Shaping a nanobody against a DUF4391 domain-containing protein

The target is a DUF4391 domain-containing protein. The site mixes positively charged side chains with aromatic and aliphatic ones, spread over strands, helices and loops.

Target sequence: MIGLPKSTEFNRRIPKQKFYENISVSPTLKRVFIDQIKVIYWRNKVATTTMNLAAGETVTELEIFEVKLNGQQLEESVLRQIDKEIPYHILFLLEYDGKYQAWTAYKEAAASGSNAFKVGTYYHTDWLPEDELPLKVEGLSVDKVYENFVRQIAGDALRAEDGKTESLKESVERDTRRQELEKQIAALQAKVRKEKQLNKQVQLNAELKKLKKELEVLGNGS

Starting nanobody: QVQLVESGGGMVQPGGSLRLSCAASGFTFSDSFMSWVRRAPGKGPEWVSDIMVDNKITWYADSVKGRFTISRDNAKNTLYLQMNSLKPEDTALYYCARANFDDDDEYDHWGQGTQVTVSS

Here is the predicted structure of the unmutated complex.
């Protein structure tokens, strides 16, 4: 159990069709909604009106959506579409055959004075029994509860160096840059293996070493 | 006893505006999902718009996007539909409905409807 009080319970079904009918989505995304999702439940509302929490500066409500699946798989693009349509922060609980996977995105305001969000990187747990999910309601404000859930779900990916404090945004930016560097390094390594001209190979290896050094500076010398 | 009472219909010229109201009683309005549905002469029901528990989560049929705005006032137990840039094809009996998303029949209670007539 997440340990949310009964005052947060809402337990209402949302027809999955709301996220793909009468909205411009690709035929591929529509097929994924139809094939992979069984039903969506709005389980809980975490807000100042449902819990003894201070108002957040950014996060006004955190919604708990349980997404019951037809198999142990869901395309991230489906969650991104739901997050684009719902103007609140969401914690998704994917469920299949009694096992759960918690998912959430880092969301931030799109522009100054805008109510829109940019949906960033998704983090998720392994598939676990519900009572083993690493989710504890911690924090005195809706902002802090959301931040703590993101960090709990992300685990090591967002772990700050011992003795340092950093904002959630800083942690996510560092993790995002690390992932970008790893992708660029893998692509360059493939190019080096295929390159037959020695002078080009030397240039590609120089670029590769530069990226590997930047990755090491981020605190990961892989 | 659930009651839904629509008002605000009438005759307007094309390009005109109307605001429909629906007074709700007999249930916890603020926890309910609400819809507008319309029935044109000789046709079956056509979904117009949905609203969840607040004014931030709304959906619209393609035929009304950009022209109609659904809203609610939970303190007054009232649902609204602001209809702008009205067209003759918007002529219909407009119903307020309580959505029942737990069932494939999407609505468990309906009002009596309010007539909107758009004529040139």
């Amino acid at each position: 159990m997440i340990g949310l009080p009964k005052s947060t319970e809402f337990n209402r079904r949302i027809p999955k069709q709301k996220f793909y009918e009468n909205i411009s989505v690709s035929p591929t995304l529509k097929r994924v909604f139809i094939d992979q999702i069984k039903v969506i439940y709005w389980r809980n509302k975490v807000a100042t009106t449902t819990m003894n929490l201070a108002a957040g500066e950014t996060v006004t409500e955190l919604e708990i959506f349980e997404v019951k699946l037809n198999g142990q798989q869901l395309e991230e693009s489906v969650l991104r579409q739901i997050d684009k349509e719902i103007p609140y922060h969401i914690l998704f609980l994917l469920e299949y055959d009694g096992k759960y996977q918690a998912w959430t995105a880092y969301k931030e305001a799109a522009a100054s004075g805008s109510n829109a969000f940019k949906v960033g990187t998704y983090y998720h747990t392994d598939w676990l029994p519900e009572d083993e999910l690493p989710l504890k309601v911690e924090g005195l404000s809706v902002d802090k509860v959301y931040e703590n859930f993101v960090r709990q779900i992300a685990g090591d990916a967002l772990r700050a160096e011992d003795g340092k404090t950093e904002s959630l945004k800083e942690s996510v930016e560092r993790d995002t840059r690390r992932q970008e560097l790893e992708k660029q390094i893998a692509a360059l390594q493939a190019k080096v293996r295929k390159e037959k001209q020695l002078n080009k190979q030397v240039q590609l290896n120089a670029e590769l070493k530069k990226l590997k050094k930047e990755l090491e500076v981020l605190g990961n010398g892989s | 006893q659930v009651q839904l009472v629509e008002s605000g219909g009438g005759m307007v010229q094309p390009g005109g505006s109307l605001r429909l109201s629906c007074a709700a009683s007999g249930f916890t309005f603020s926890d309910s999902f609400m819809s507008w549905v319309r029935r044109a002469p000789g046709k079956g029901p056509e979904w117009v718009s949905d609203i969840m528990v607040d004014n931030k989560i709304t959906w619209y049929a393609d035929s009304v996007k950009g022209r109609f705005t659904i809203s609610r006032d939970n303190a007054k137990n009232t649902l609204y539909l602001q209809m702008n840039s009205l067209k003759p094809e918007d002529t219909a009996l407009y119903y307020c409905a309580r959505a029942n998303f737990d069932d494939d029949d999407e609505y468990d209670h309906w009002g009596q409807g309010t007539q909107v007539t758009v004529s040139s």

Every structure and ranking here comes from computed predictions, with nothing measured. Residues are numbered sequentially along each chain, not by an antibody scheme.

At the start, binder F33 in CDR1 lies against target F10 and R12. In CDR2, binder M52, V53 and I57 gather around target W42, while binder D50 and W59 meet target K18. In CDR3, binder F101 rests on target P15 and K18. Each candidate changes the parent, meaning the best nanobody so far, and only a higher-ranking candidate replaces it.

Q: What comes of F to M at position 33, M to D at 52 and E to R at 106?

A: The candidate ranks far lower. It has no reliable pose, so its contacts are unknown. Placing a charge where methionine met the hydrophobic target residues I14 and W42 is one plausible cost.

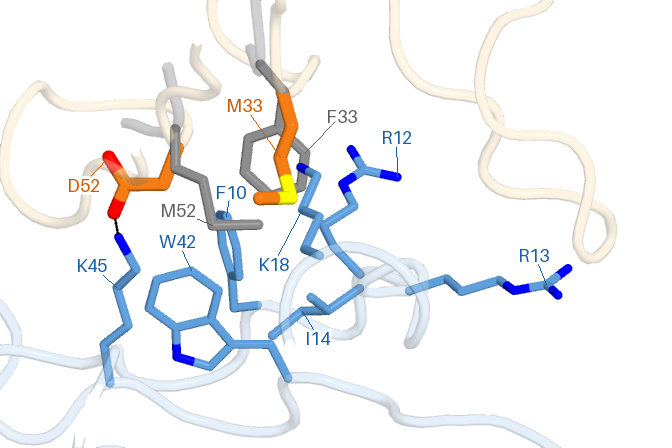
F to M at 33 and M to D at 52, with old side chains gray, new ones orange, and target residues including F10, I14 and W42 blue. Here and below, any dashes link polar atoms that lie close in one sampled model; the discussion ignores those that don't recur across predictions.

Q: How about F to D at position 101 with D to W at 102?

A: This ranks lower. Binder D101 forms a salt bridge with target R12 but gives up the ring's contacts with target P15 and K18, while the tryptophan only grazes the surface. The new charge pair apparently cannot replace that packing.

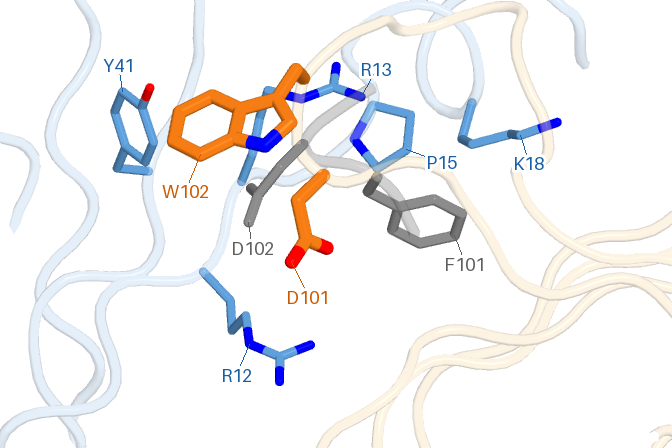
F to D at 101 and D to W at 102, near target R12, R13 and P15.

Q: What follows from F to M at position 33, D to M at 54 and A to D at 99?

A: The ranking is far lower, with no dependable placement. Losing the ring against target F10 and R12 may matter again, though the other changes could also be responsible.

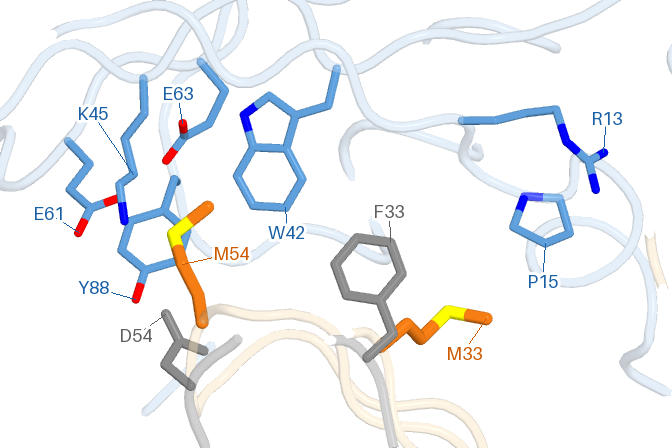
D to M at 54 and F to M at 33, with target W42, E61 and Y88.

Q: What about V to T at position 53 and I to V at 57, both in CDR2?

A: Together they rank far lower. Both positions lose target W42, and the shorter binder V57 also loses target Y88. Thinner hydrophobic packing may explain the drop.

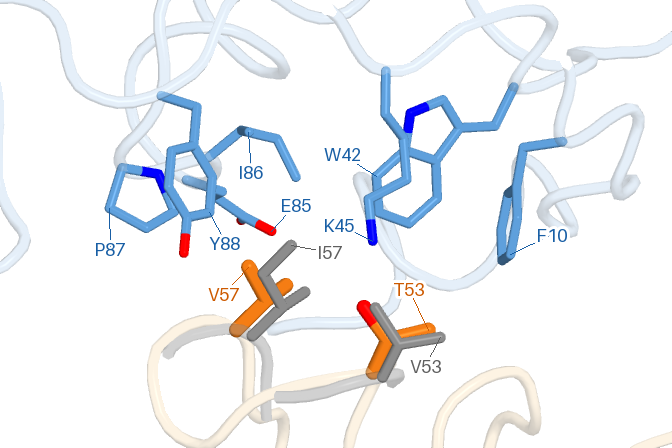
I to V at 57 and V to T at 53, beside target F10, W42 and Y88.

Q: How do D to W at position 50, W to D at 59 and D to W at 103 fare?

A: They rank far lower and yield no trustworthy pose. The changes remove both the acid paired with target K18 and the ring lying on target K18 and F19, probably undermining the hold on that helix.

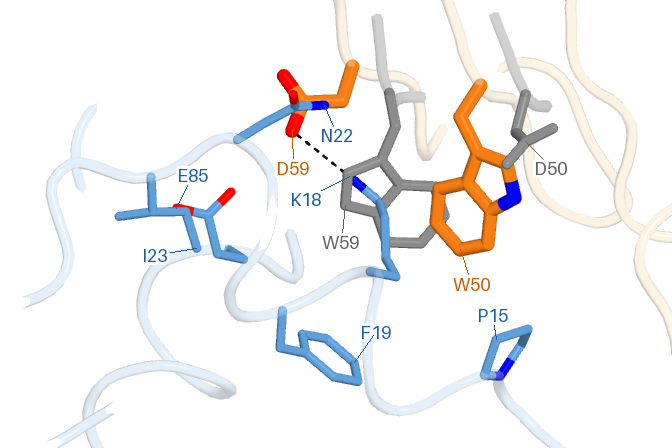
W to D at 59 and D to W at 50, near target K18 and F19.

Q: Where do F to V at position 33 and D to E at 50 land?

A: Far lower, with the placement uncertain. Glutamate keeps the charge facing target K18, so the suspicion falls more on valine, which lacks the reach of the ring it replaces.

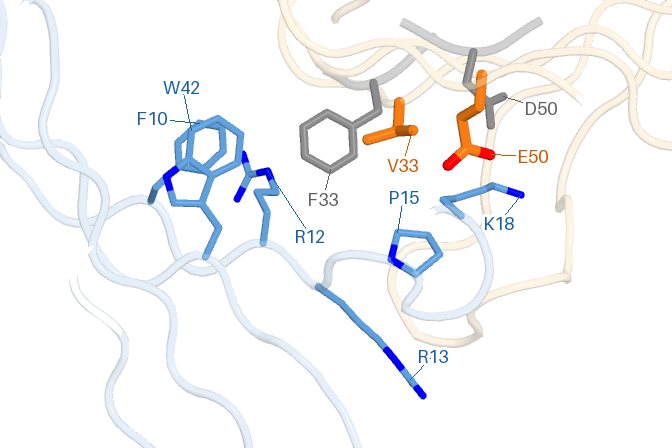
F to V at 33 and D to E at 50, with target F10, R12 and K18.

Q: What happens with D to F at position 54, F to Y at 101 and D to E at 104?

A: This candidate ranks far lower. Phenylalanine cannot make aspartate's side-chain hydrogen bond to target Y88, but without a reliable pose the cause stays open.

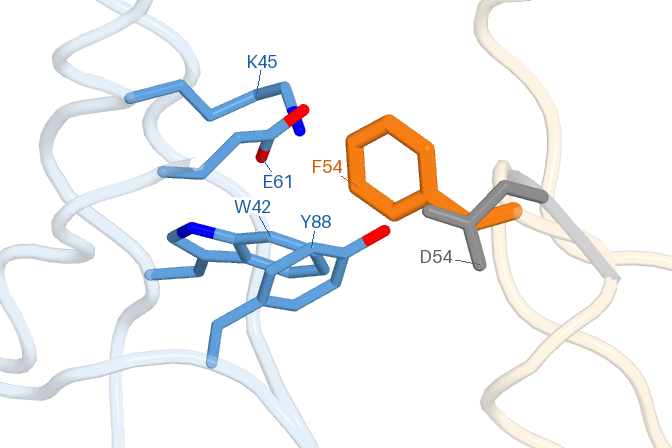
D to F at 54, overlaid on the parent's pose near target E61 and Y88.

Q: And D to E at position 50 with F to N at 101?

A: The ranking is about level, so the parent stays. Binder E50 keeps the salt bridge to target K18 and also packs against it. Binder N101 leaves target P15 and K18 to lie on R12 and hydrogen-bond to the R13 backbone. Gains and losses may cancel.

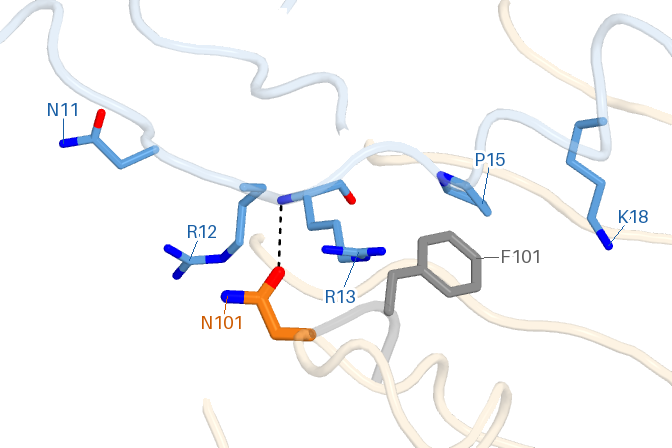
F to N at 101, among target R12, R13, P15 and K18.

Q: What do K to R at position 56, F to I at 101 and D to E at 102 bring?

A: A lower ranking. Binder positions 56 and 102 keep their contacts, but I101 loses the backbone hydrogen bond to target R13 and the packing on target P15 and K18. Hydrophobicity alone seems insufficient there.

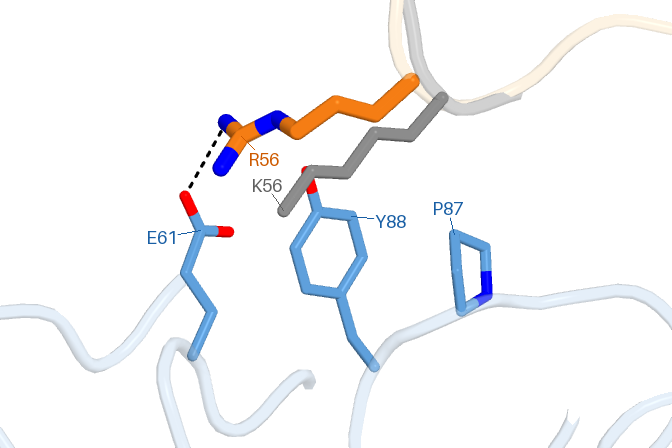
K to R at 56, beside target E61, P87 and Y88.

Q: How about F to Y at position 101 with E to Y at 106?

A: The pair ranks higher and is carried forward in a new parent. Binder Y101 keeps the old contacts and adds packing on target R13. Binder Y106 reaches target P15, whereas glutamate had no steady partner. Aromatic rings stack well on proline, a plausible benefit, though neither change is tested alone.

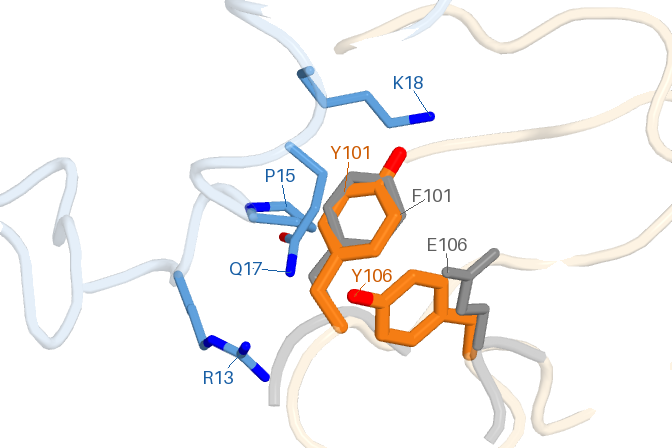
F to Y at 101 and E to Y at 106, around target R13, P15 and K18.

Q: What results from K to R at position 56 and D to N at 102?

A: The candidate ranks far lower. Binder R56 adds a hydrogen bond to target Y88, position 102 still only brushes target R13, and binder Y106 loses target P15. These small shifts do not readily explain so large a fall.

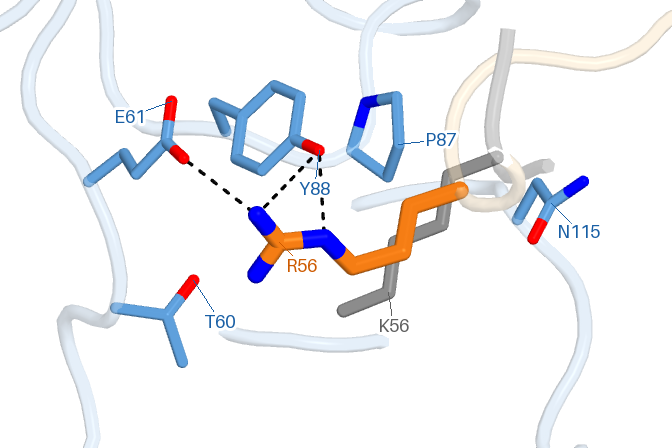
K to R at 56, near target E61, Y88 and N115.

Q: What if V to T at position 53 accompanies D to N at 102?

A: It ranks lower. Binder T53 keeps target F10 and gains a hydrogen bond to target K45, while binder K65 loses its bond to the target N22 backbone. An extra hydrogen bond may not repay the cost of stripping water from a hydroxyl.

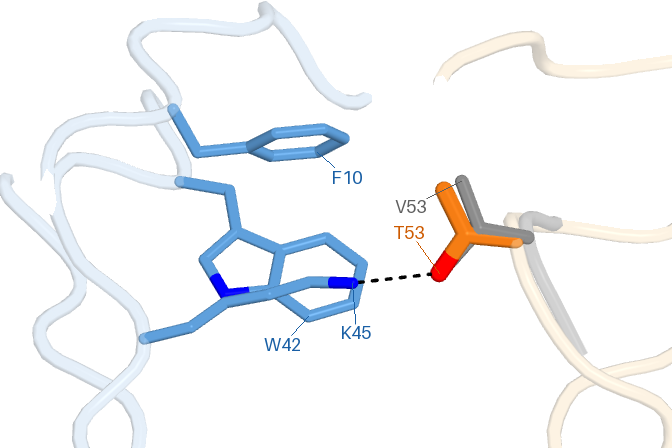
V to T at 53, with target F10, W42 and K45.

Q: How do V to T at position 53, K to R at 56 and I to V at 57 compare?

A: They rank lower. Binder R56 gains a salt bridge to target E61, but binder V57 loses target W42 and Y88. In this combination, lost packing may outweigh the charge pair.

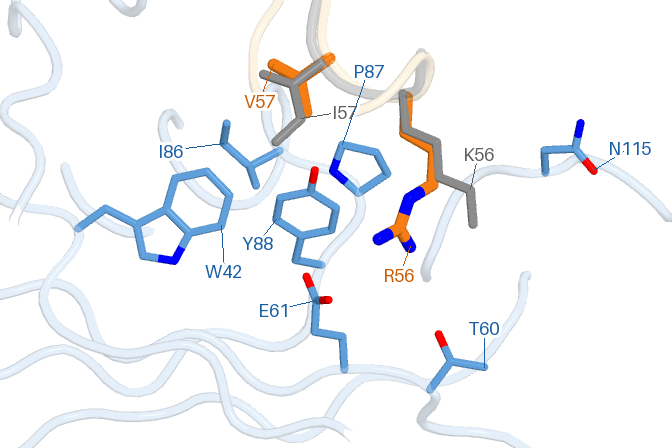
I to V at 57 and K to R at 56, near target W42, E61 and Y88.

Q: What about D to N at position 54, Y to R at 101 and Y to N at 106?

A: These rank far lower. Binder N54 keeps the hydrogen bond to target Y88, but both ring contacts with target P15 vanish, and binder R101 sits beside target R12. Lost packing and repulsion between positive charges probably both contribute.

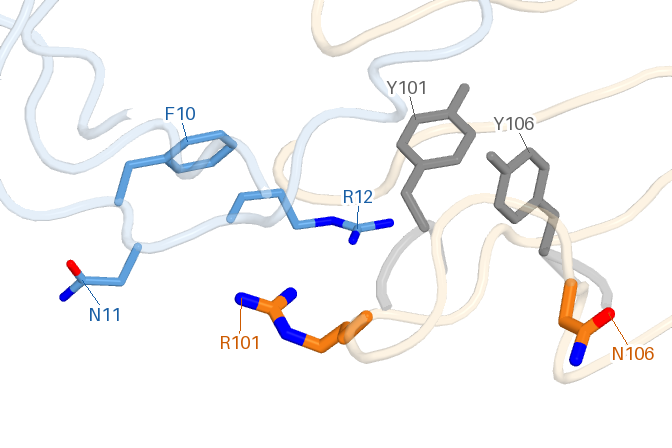
Y to R at 101 and Y to N at 106, with the parent overlaid on the new pose near target F10, N11 and R12.

Q: Where do M to L at position 52, K to R at 56 and I to V at 57 land?

A: Higher, and all three pass into the new parent. Binder L52 only skims target I14, W42 and I86, while binder R56 and V57 retain target Y88, and binder D54 gains packing there. The changes at 56 and 57 ranked lower alongside threonine at 53, so context seems to matter, but the contacts do not clearly explain the gain.

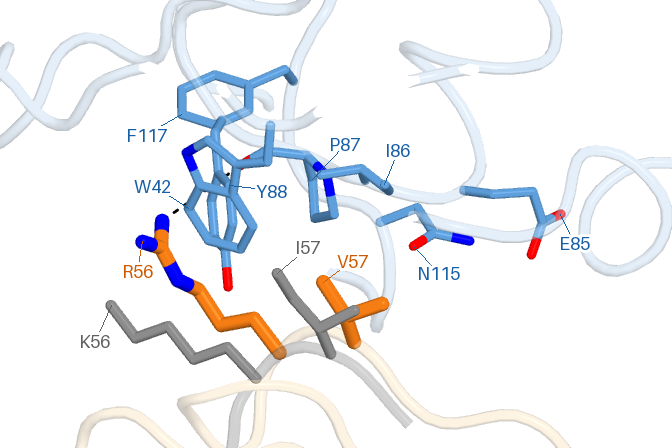
I to V at 57 and K to R at 56, beside target I86, P87 and Y88.

Q: What follows from D to I at position 31 and W to E at 59?

A: The ranking is far lower, and no pose is convincing. Glutamate probably cannot replace tryptophan's broad face on target K18 and F19, and it may repel target E85, the ring's hydrogen-bond partner. Altering binder D31, beside target F10 and R12, could also contribute.

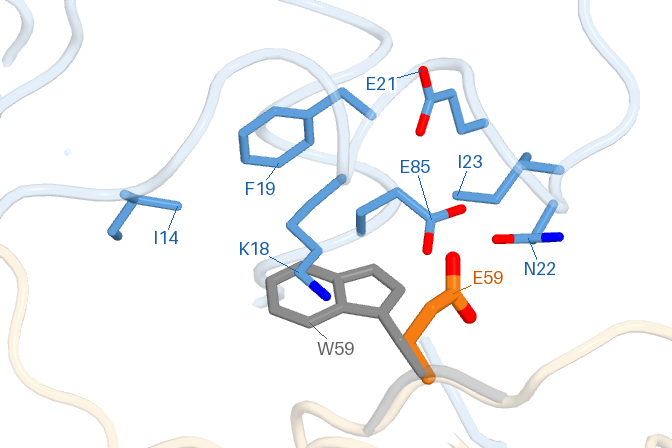
W to E at 59, overlaid on the parent's pose near target K18, F19 and E85.

Q: How do V to K at position 53, W to L at 59 and Y to F at 101 fare?

A: They rank far lower, without a dependable pose. Phenylalanine at 101 served in the starting design, so a charge beside target W42 and the smaller side chain at 59 are likelier causes.

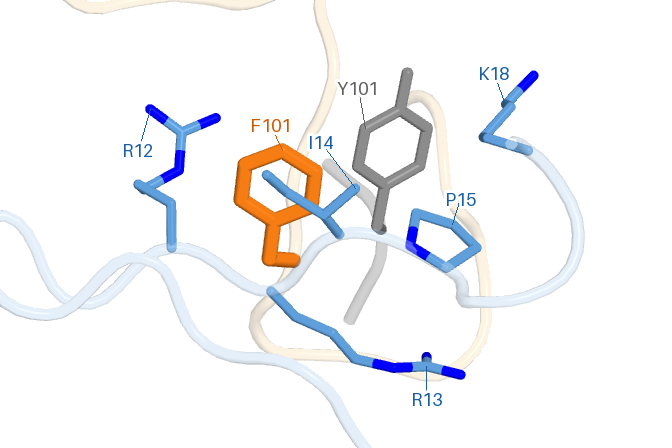
Y to F at 101, overlaid on the parent's pose near target R13, P15 and K18.

The best design carries M to L at position 52, K to R at 56, I to V at 57, F to Y at 101 and E to Y at 106. It ranks far higher than the start, with a confidently predicted interface.

Final nanobody: QVQLVESGGGMVQPGGSLRLSCAASGFTFSDSFMSWVRRAPGKGPEWVSDILVDNRVTWYADSVKGRFTISRDNAKNTLYLQMNSLKPEDTALYYCARANYDDDDYYDHWGQGTQVTVSS

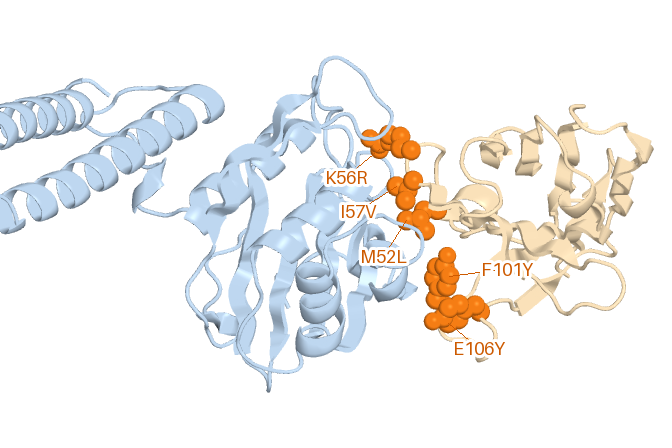
The whole final complex, with the target pale blue, the binder pale orange and the changed side chains as orange spheres.

The predictions favor a binder that brings aromatic rings to this site: F33 against target F10, R12 and W42; W59 against target K18 and F19; and Y101 and Y106 around target P15. They also favor an acid at binder position 50 for target K18, aliphatic side chains at 52, 53 and 57 near target W42 and I86, and a hydrogen-bond partner at 54 and a long side chain at 56 for target Y88.

They argue against removing the rings at binder positions 33 and 59, making 52 or 53 polar or charged, and putting a positive charge at 101 near target R12. Because every candidate combines changes, each of these preferences remains an inference.